# Editing a minibinder against inorganic diphosphatase

The target is inorganic diphosphatase from a Deltaproteobacteria bacterium.

Target sequence: MRISSHALTDLPAFDEHSSTFYCVIESPRGSQIKFKYIPLLKSFAVSYILPAGSMFPRDFGFIPSTLGRDGDPVDILVFLDAPTFTGCIIPTRIIGAIEAEQTQDGDTFRNDRLIGIAAAAHEYARIESIDDLDPIIVKEIEHFYVSYNEMRGRHFKPLARSGPGRALELITKGMRAFAAKHDEIGPR

Starting binder sequence: MLRKPKNGKLSPQEKRNAFQGFRFLAIMKFEDMYENKDDPEKVKELKEELEKLMDKYVKVTGIPREKFQKEFDRAKQLVEEENKQ

Computed backbone of the complex, before any changes:
């Protein structure tokens, strides 16, 4: 049996035709399950079951061809008029980031969350920056991750809400880190 | 295959995508220039590539060049601040 070498993490991060970023959704809005993409399996696995009454507030996933400081692709929350599904690819415009730290097992590291608007969204089409969102919406996202991590024995600390310029810089850093790690493997 | 409609004008969201996409690509080019700052011919080549990229965005989108110049300037400033230490 032949196994393809193309995992979703190797998709291009950016589409020059549409001038949008690709996001691969792991856990859609409303999911009580955290799904995680497993590159070796080219499939998604159940990673964690949220506590009763808790659910993902927005579609959550990653930008392919990126590496964050935790060794996983750069994470993103995507605003769209309706929830999607695990494995959905959403062309996305970047509006900002929640910059944060996470402490687990005595180690503290950066664990930022990019914020984007789906290119197909109508409800959020006019939003250009995280600062244009109702502040309550952003606060709910921060609260979700604080609570989610606390239930897992982790401490998630929001540091700042950053606009699209800083968020784009974070993406370029993730892309450079990915390219550096995969330089000797061939096309990405 | 994603592409611009043949006969239509860009929607407001498509215009926002174009501005952000150009800024992103410009950030990448300015970072490349910084990494090659000791090679003036390479920096010149990268500058020419960025100008051609802006020309392409103007031509494909029909948006005035001065709008993309603002994104060019924003990208330059971001990279300069990042590399100041």
């Amino acid at each position: 049996m032949r196994i393809s070498s193309h995992a979703l993490t190797d998709l291009p991060a950016f589409d020059e035709h549409s001038s949008t970023f690709y996001c691969v959704i792991e856990s859609p809005r409303g999911s009580q399950i955290k799904f995680k993409y497993i590159p070796l399996l080219k499939s998604f696995a159940v990673s964690y079951i949220l506590p009763a009454g808790s659910m993902f507030p927005r579609d959550f996933g990653f930008i392919p061809s990126t590496l964050g400081r935790d060794g996983d692709p750069v994470d993103i929350l995507v605003f769209l008029d309706a929830p999607t599904f695990t494995g959905c690819i959403i062309p996305t415009r970047i509006i900002g980031a929640i910059e944060a730290e996470q402490t687990q097992d005595g180690d503290t590291f950066r664990n930022d969350r990019l914020i984007g608007i789906a290119a197909a969204a109508h409800e959020y089409a006019r939003i250009e920056s995280i600062d244009d969102l109702d502040p309550i919406i952003v606060k709910e996202i921060e609260h979700f991750y604080v609570s989610y991590n606390e239930m897992r024995g982790r401490h998630f600390k929001p540091l700042a809400r950053s606009g699209p310029g800083r968020a784009l810089e974070l993406i370029t850093k993730g892309m450079r880190a990915f390219a550096a790690k995969h330089d000797e493997i061939g096309p990405r | 295959m994603l592409r611009k409609p043949k006969n239509g004008k860009l929607s407001p969201q498509e215009k926002r995508n174009a501005f952000q996409g150009f800024r992103f690509l410009a950030i990448m080019k300015f970072e490349d220039m910084y990494e090659n700052k000791d090679d003036p011919e390479k920096v010149k080549e990268l500058k020419e590539e960025l100008e051609k990229l802006m020309d392409k965005y103007v031509k494909v989108t029909g948006i005035p060049r001065e709008k993309f110049q603002k994104e060019f300037d924003r990208a330059k400033q971001l990279v300069e601040e990042e590399n100041k230490q």

All structures and effects on binding here are computed, not measured, and reflect how a structure predictor judges the interface.

## Gln20Asn

The starting binder is the first working design. Its Gln20, in helix 1, lies against target Arg93, Ile94 and Leu168 and hydrogen-bonds to the Ile94 backbone. Gln20Asn keeps the amide but removes a methylene.

The mutant scores far below the working design, and the model cannot place it reliably on the target. A backbone partner has little freedom to move, so the shorter amide probably falls out of reach.

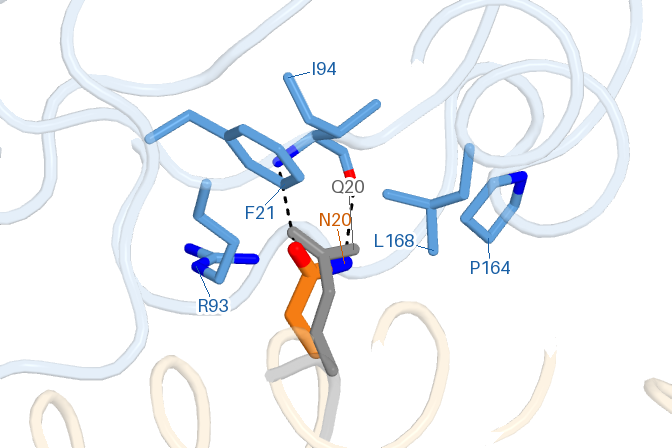
Gln20Asn beside target Arg93, Ile94 and Leu168, with the old side chain in gray, the new one in orange and the target's residues in blue. The close-ups each come from a single predicted structure, whose polar contacts are dashed; the discussion ignores those that don't recur across predictions.

## Arg16Asp/Gln20Phe

Binder Arg16, in helix 1, forms a salt bridge with target Glu128, hydrogen-bonds to the Ala125 backbone and touches Arg93 and Arg126. It becomes a short acid, while Gln20 trades its backbone-binding amide for a phenyl ring.

The pair underperforms heavily in silico, leaving no trustworthy pose. Aspartate may repel target Glu128, and phenylalanine cannot replace the glutamine's hydrogen bond, but the two effects cannot be separated.

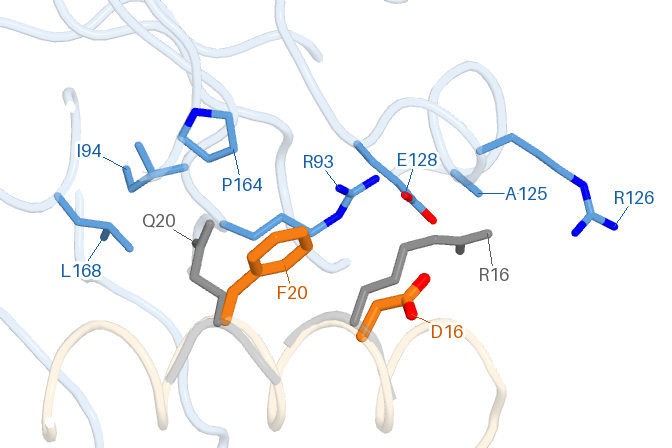
Arg16Asp/Gln20Phe with target Arg93, Ile94, Ala125, Glu128 and Leu168.

## Leu2Ile

Leu2, in the binder's N-terminal loop, only grazes target His17. Isoleucine moves the side chain's branch closer to the backbone.

This mutant scores about level with the working design and is not kept. Ile2 makes a main-chain hydrogen bond with the backbone of target Glu16, while binder Arg16 loses its salt bridge to Glu128. The gain and loss may cancel.

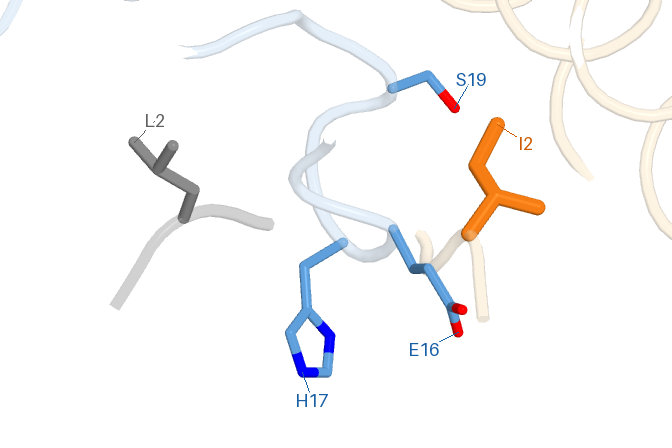
Leu2Ile near target Glu16, His17 and Ser19, with the old binder laid onto the new pose.

## Phe24Met/Glu31Asp

In binder helix 1, Phe24 nestles among target Phe14, Phe21, Leu168, Thr172 and Met175. Further along, binder Glu31 hydrogen-bonds to target Thr172 and pairs with Arg176. The edits make the first side chain flexible and the second shorter.

Together they score far below the working design, and the binder's position becomes uncertain. Methionine may fill the hydrophobic patch less well than a ring, or aspartate may fall short of its partners.

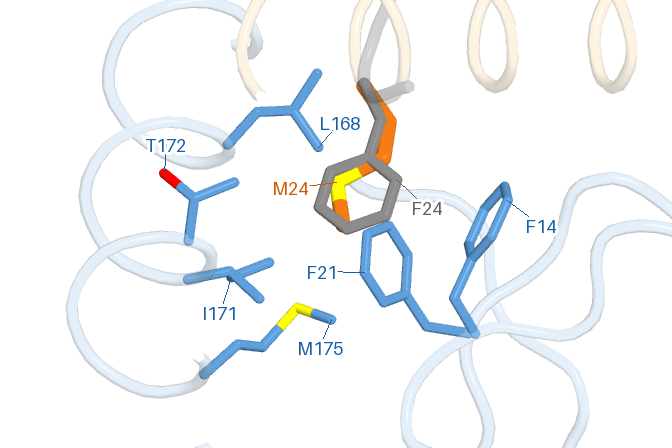
Phe24Met among target Phe14, Phe21, Leu168, Thr172 and Met175.

## Leu2Phe/Gln20His

Rings replace both binder Leu2, which brushes target His17, and binder Gln20, which bonds to the target's Ile94 backbone.

In silico, the mutant underperforms by a wide margin, with no dependable contacts to inspect. Histidine can form hydrogen bonds, but its rigid ring may not reproduce glutamine's geometry. Phe2 could also contribute.

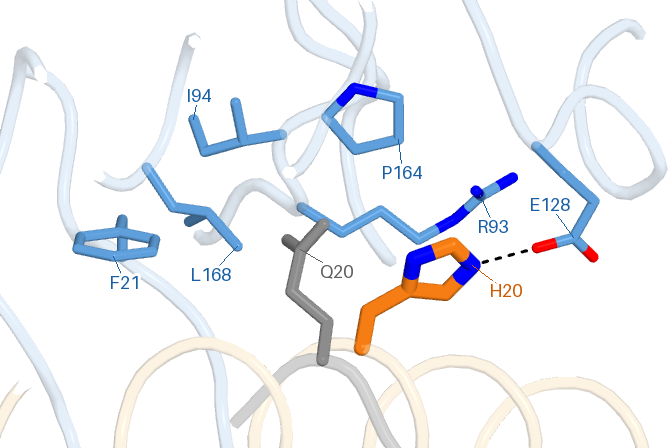
Gln20His beside target Phe21, Arg93, Ile94 and Leu168.

## Lys37Arg

Lys37 sits in a binder loop and has no consistent contact with the target. Arginine preserves its positive charge.

The score is essentially unchanged, and the working design stays as it is. Arg37 finds no lasting partner either, which probably explains why this conservative edit matters so little.

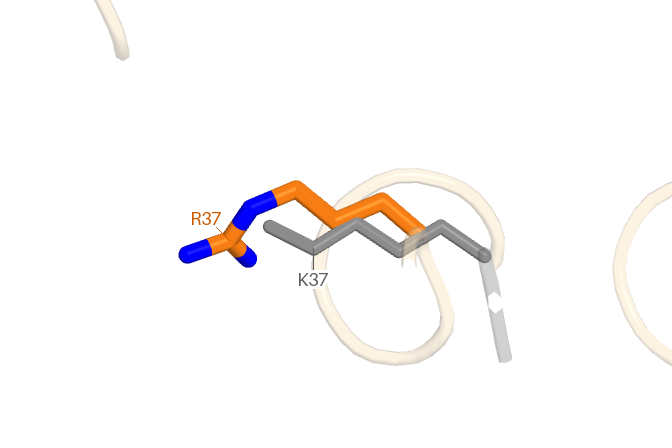
Lys37Arg, with no target residue near enough to draw.

## Leu2Tyr/Gln20Val

Tyrosine replaces binder Leu2 at its light contact with target His17. Valine replaces binder Gln20 against target Arg93, Ile94 and Leu168.

The result falls far below the working design, without a credible docked arrangement. Valine is short and nonpolar, so losing the bond to target Ile94 is a plausible cause, although the loop edit is not tested alone.

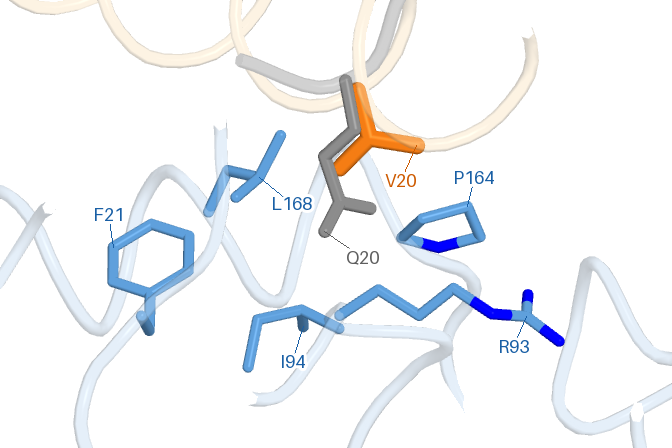
Gln20Val near target Arg93, Ile94 and Leu168.

## Phe24Ile/Met28Gln

Binder Phe24, in the hydrophobic patch around target Phe14 and Phe21, becomes isoleucine. One helical turn on, binder Met28 skims target Thr172 and Arg176 and becomes the more polar glutamine.

This combination strongly underperforms in silico, and the predicted complex is unreliable. Both mutants that remove the Phe24 ring fare badly, suggesting that hydrophobicity alone is insufficient there, though each carries a second edit.

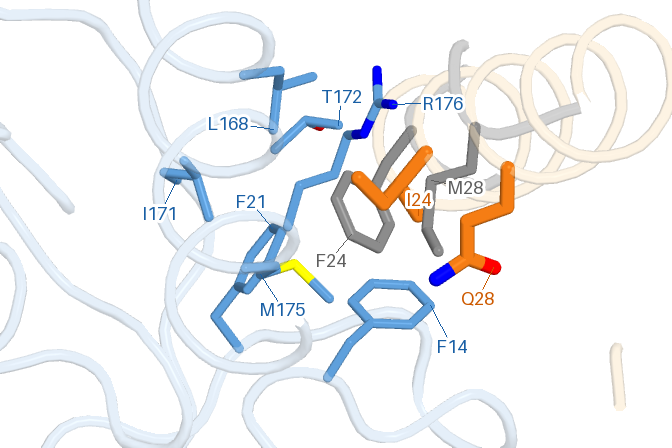
Phe24Ile/Met28Gln with target Phe14, Phe21, Thr172, Met175 and Arg176.

## Arg3Lys/Ala18Leu

Both binder residues lie at the margin of the interface: loop residue Arg3 just reaches target His17, and Ala18 in helix 1 just reaches target Ser19. Lysine keeps the charge, while leucine adds bulk.

The mutant scores far below the working design and cannot be placed with confidence. Such faint contacts do not explain so large a drop, though leucine might crowd the target loop.

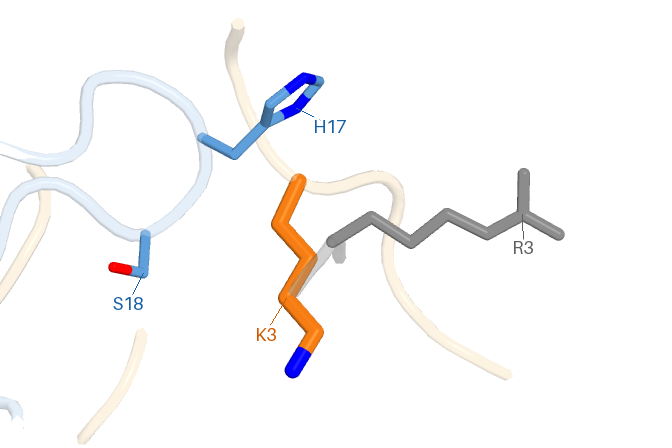
Arg3Lys near target His17 and Ser18, with the mutant laid onto the earlier design's pose.

## Gln20Tyr/Glu31Tyr

Tyrosines replace binder Gln20, the partner of target Ile94, and binder Glu31, the partner of target Thr172 and Arg176.

The mutant underperforms the working design in silico. Tyr20 hydrogen-bonds to target Glu128 instead of Ile94, while Tyr31 rests against Thr172 and Arg176 without the former hydrogen bond or salt bridge. Binder Arg16 loses its Glu128 salt bridge and Arg93 packing, and binder Gln13 loses its packing on target Ala125. Tyr20 may be competing with Arg16, showing how a new bond can cost existing ones.

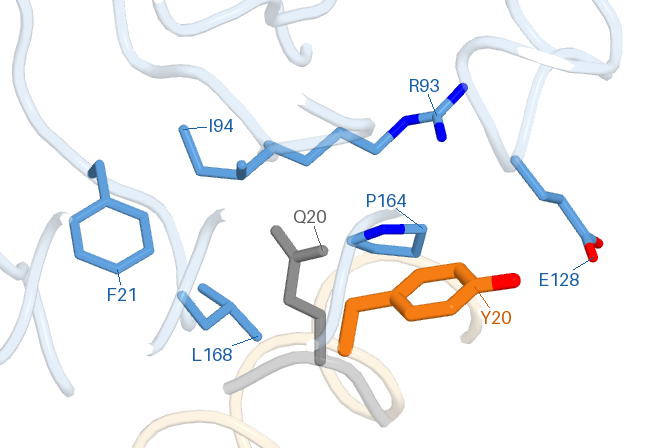
Gln20Tyr with target Arg93, Ile94, Glu128 and Leu168.

## Arg16Gln/Glu82Trp

Binder Arg16 gives up the charge that pairs with target Glu128. Tryptophan replaces Glu82 in binder helix 3, which forms a salt bridge with target Lys173 but also sits against the like-charged Glu169.

These edits score below the working design. Gln16 merely touches target Glu128, and Trp82 leans on target Lys173 and Arg176. Binder Met1 and Leu25 gain contacts with target His17 and Glu16, respectively, but Phe24 loses its packing and Glu31 its hydrogen bond at target Thr172. The new contacts apparently do not repay the losses.

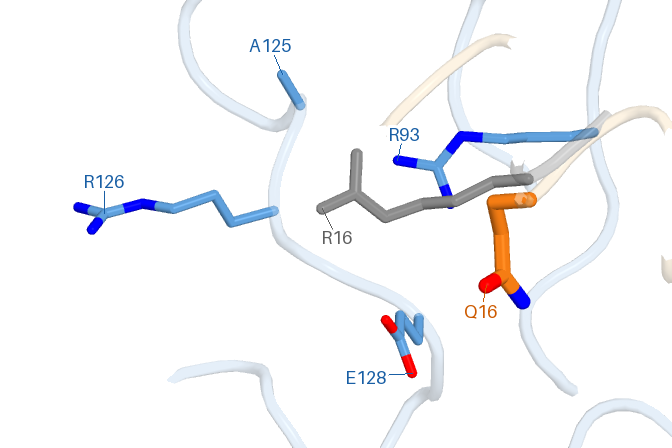
Arg16Gln beside target Arg93, Ala125, Arg126 and Glu128.

## Arg16Glu/Tyr57Asn

The charge of binder Arg16 is reversed next to target Glu128. Tyr57 in binder helix 2, which hydrogen-bonds to target Ser19, shrinks to asparagine.

The score lands far below that of the working design, with no convincing pose. Both mutants with an acid at position 16 fare worse than the one with glutamine, consistent with repulsion from Glu128, although their accompanying edits differ.

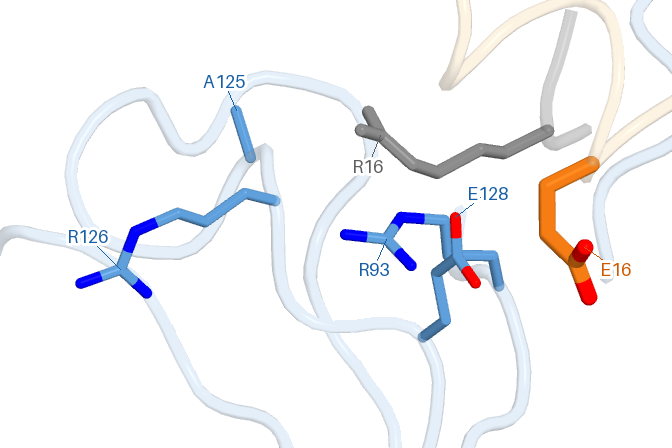
Arg16Glu with target Arg93, Ala125, Arg126 and Glu128.

## Leu78Thr

Leu78, in binder helix 3, rests on target Gly165. Threonine is smaller and carries a hydroxyl group.

This mutant outperforms the working design in silico and takes its place. Thr78 lies against target Glu169 instead of Gly165. A small polar residue may suit this charged stretch of the target helix better than leucine, although no new hydrogen bond appears.

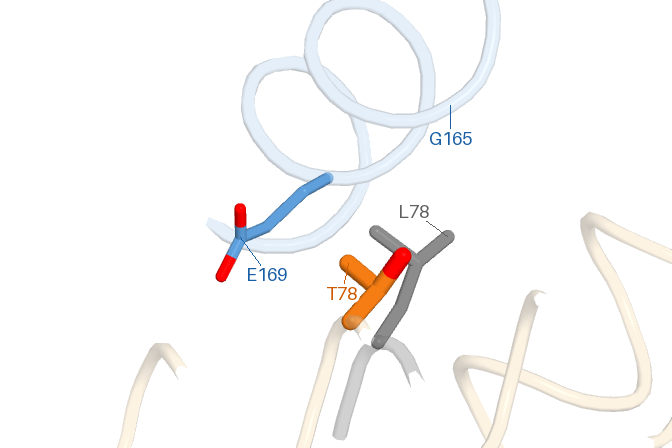
Leu78Thr near target Gly165 and Glu169.

## Arg23Phe/Glu35Pro

With Thr78 carried forward, two positions in binder helix 1 change. Arg23, which lies against target Leu168, becomes aromatic, and Glu35, now only in glancing contact with target Arg176, becomes proline.

The pair scores below the working design. Phe23 contacts target Gly165 and Leu168, and binder Ile27 reaches Thr172, but Pro35 has no steady partner. Binder Gln13, Tyr57 and Glu82 lose contacts with target Ala125, Ser19 and Glu169, respectively. Proline may disturb the helix, or the ring may shift how the binder sits.

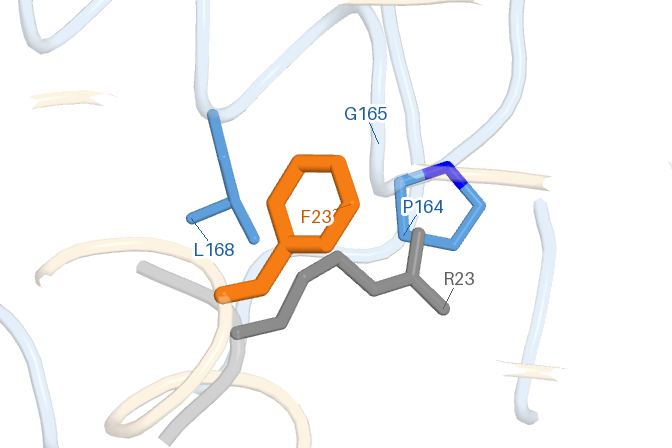
Arg23Phe beside target Pro164, Gly165 and Leu168.

## Arg3Lys/Gln20Asn

Two earlier edits are combined on the Thr78 background. Binder Arg3 lightly contacts target His17, and binder Gln20 still bonds to the target's Ile94 backbone.

The mutant underperforms severely in silico, and its placement is unresolved. Gln20Asn alone does similar damage in the starting binder, so the shortened amide is probably enough to explain this.

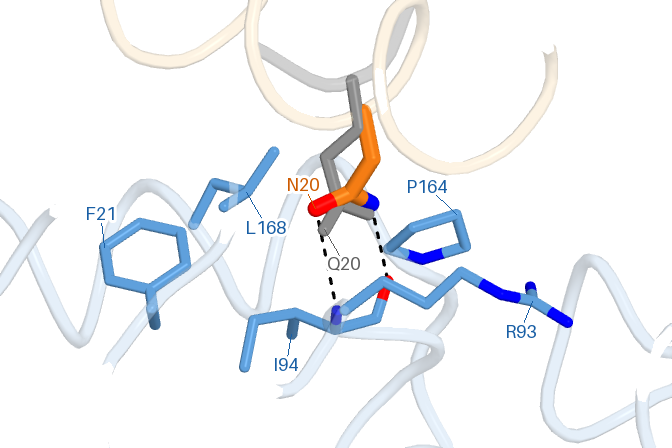
Gln20Asn with target Phe21, Arg93, Ile94 and Leu168.

## Arg23Lys

Binder Arg23, in contact with target Leu168, becomes lysine, keeping the charge but losing the flat guanidinium group.

This single edit scores far below the working design and yields no reliable complex. The modest contact with Leu168 does not account for that. Arginine's length or shape seems to matter beyond its charge.

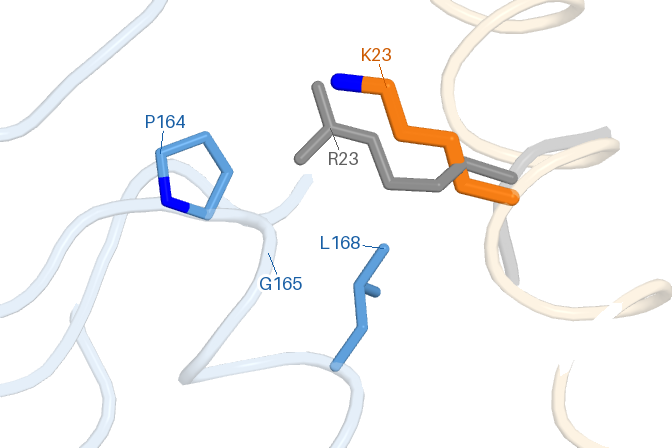
Arg23Lys near target Pro164, Gly165 and Leu168.

## Leu2Ile/Leu25His

Binder Leu2, at the edge of target His17, again becomes isoleucine. Leu25 in binder helix 1, which touches target Phe14, becomes histidine.

The mutant scores far above the working design, and both edits are carried forward. His25 hydrogen-bonds to target Glu16, whose backbone also bonds to that of Ile2. Binder Gln20 gains a hydrogen bond to the target's Ser19 backbone and trades packing on Ile94 and Leu168 for Phe21, while binder Tyr57 loses its bond to Ser19.

Better anchoring of this target loop is a likely reason. Leu2Ile alone is neutral in the starting binder, which points to His25 or the combination, but His25 is never tested separately.

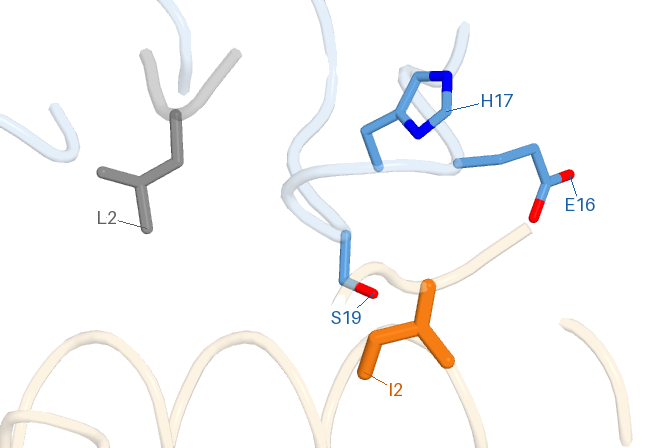
Leu2Ile beside target Glu16, His17 and Ser19, with the old binder overlaid on the new pose.

## Arg74Glu/Glu82Ser

In binder helix 3, Arg74 has no persistent target contact and switches charge. Glu82, which now forms salt bridges with target Arg166 and Lys173 while lying against acidic Glu169, becomes serine.

In silico, the pair outperforms the working design, and both edits are kept. Ser82 hydrogen-bonds to target Glu169, which binder Ile27 now also touches. Binder Met1 takes over the Glu16 backbone bond from Ile2, while Arg3 and Asn17 lose contact with target His17 and Thr20, respectively. Relief of repulsion may outweigh the lost salt bridges, though Glu74 could contribute indirectly.

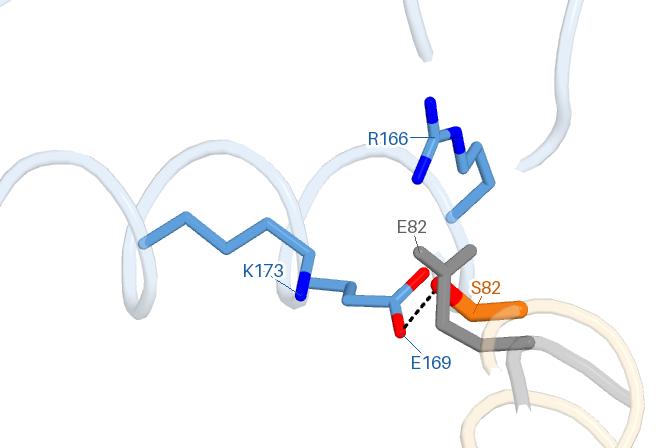
Glu82Ser with target Arg166, Glu169 and Lys173.

## Leu2Ile/Leu25His/Arg74Glu/Leu78Thr/Glu82Ser

The best design overall carries these five edits. It scores far above the starting binder, and its interface is predicted with confidence.

Final sequence: MIRKPKNGKLSPQEKRNAFQGFRFHAIMKFEDMYENKDDPEKVKELKEELEKLMDKYVKVTGIPREKFQKEFDEAKQTVEESNKQ

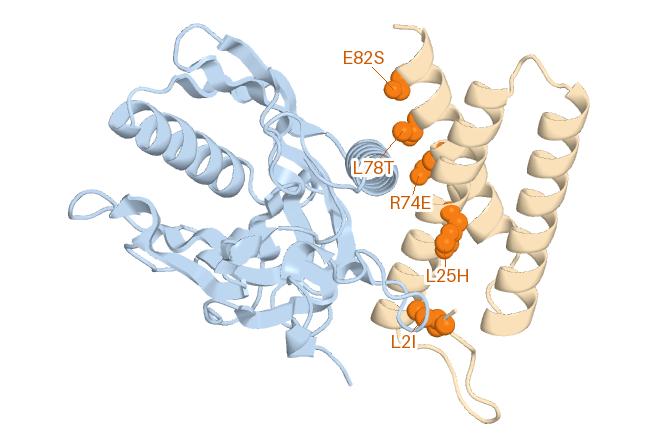
The whole final complex, with the target in pale blue, the binder in pale orange and the side chains that differ from the start as orange spheres.

## What this target wants from a binder

The predictions favor preserving the central contacts of binder helix 1. Position 20 suits glutamine, whose amide reaches the target backbone at Ser19 and Ile94. Position 23 suits arginine, for which even lysine is a poor substitute. Paired edits suggest keeping a positive Arg16 by target Glu128, an aromatic Phe24 against target Phe14, Phe21 and Met175, and a long acidic Glu31, which joins binder Asp32 at target Arg176.

The predicted gains come from the rim. Histidine at binder position 25, together with isoleucine at 2, is favored beside the target's Glu16 loop. Small, neutral, polar side chains are favored facing target Glu169: threonine at 78 and serine at 82, the latter tested only alongside Glu74.

The predictions disfavor shortening binder Gln20 and, on the evidence of combined edits, putting a ring at 20, an acid at 16 or an aliphatic residue at 24. Bulk at 18 and proline at 35 also deserve caution. Chemical similarity is no guarantee at this interface, where reach and shape appear to matter as much as charge.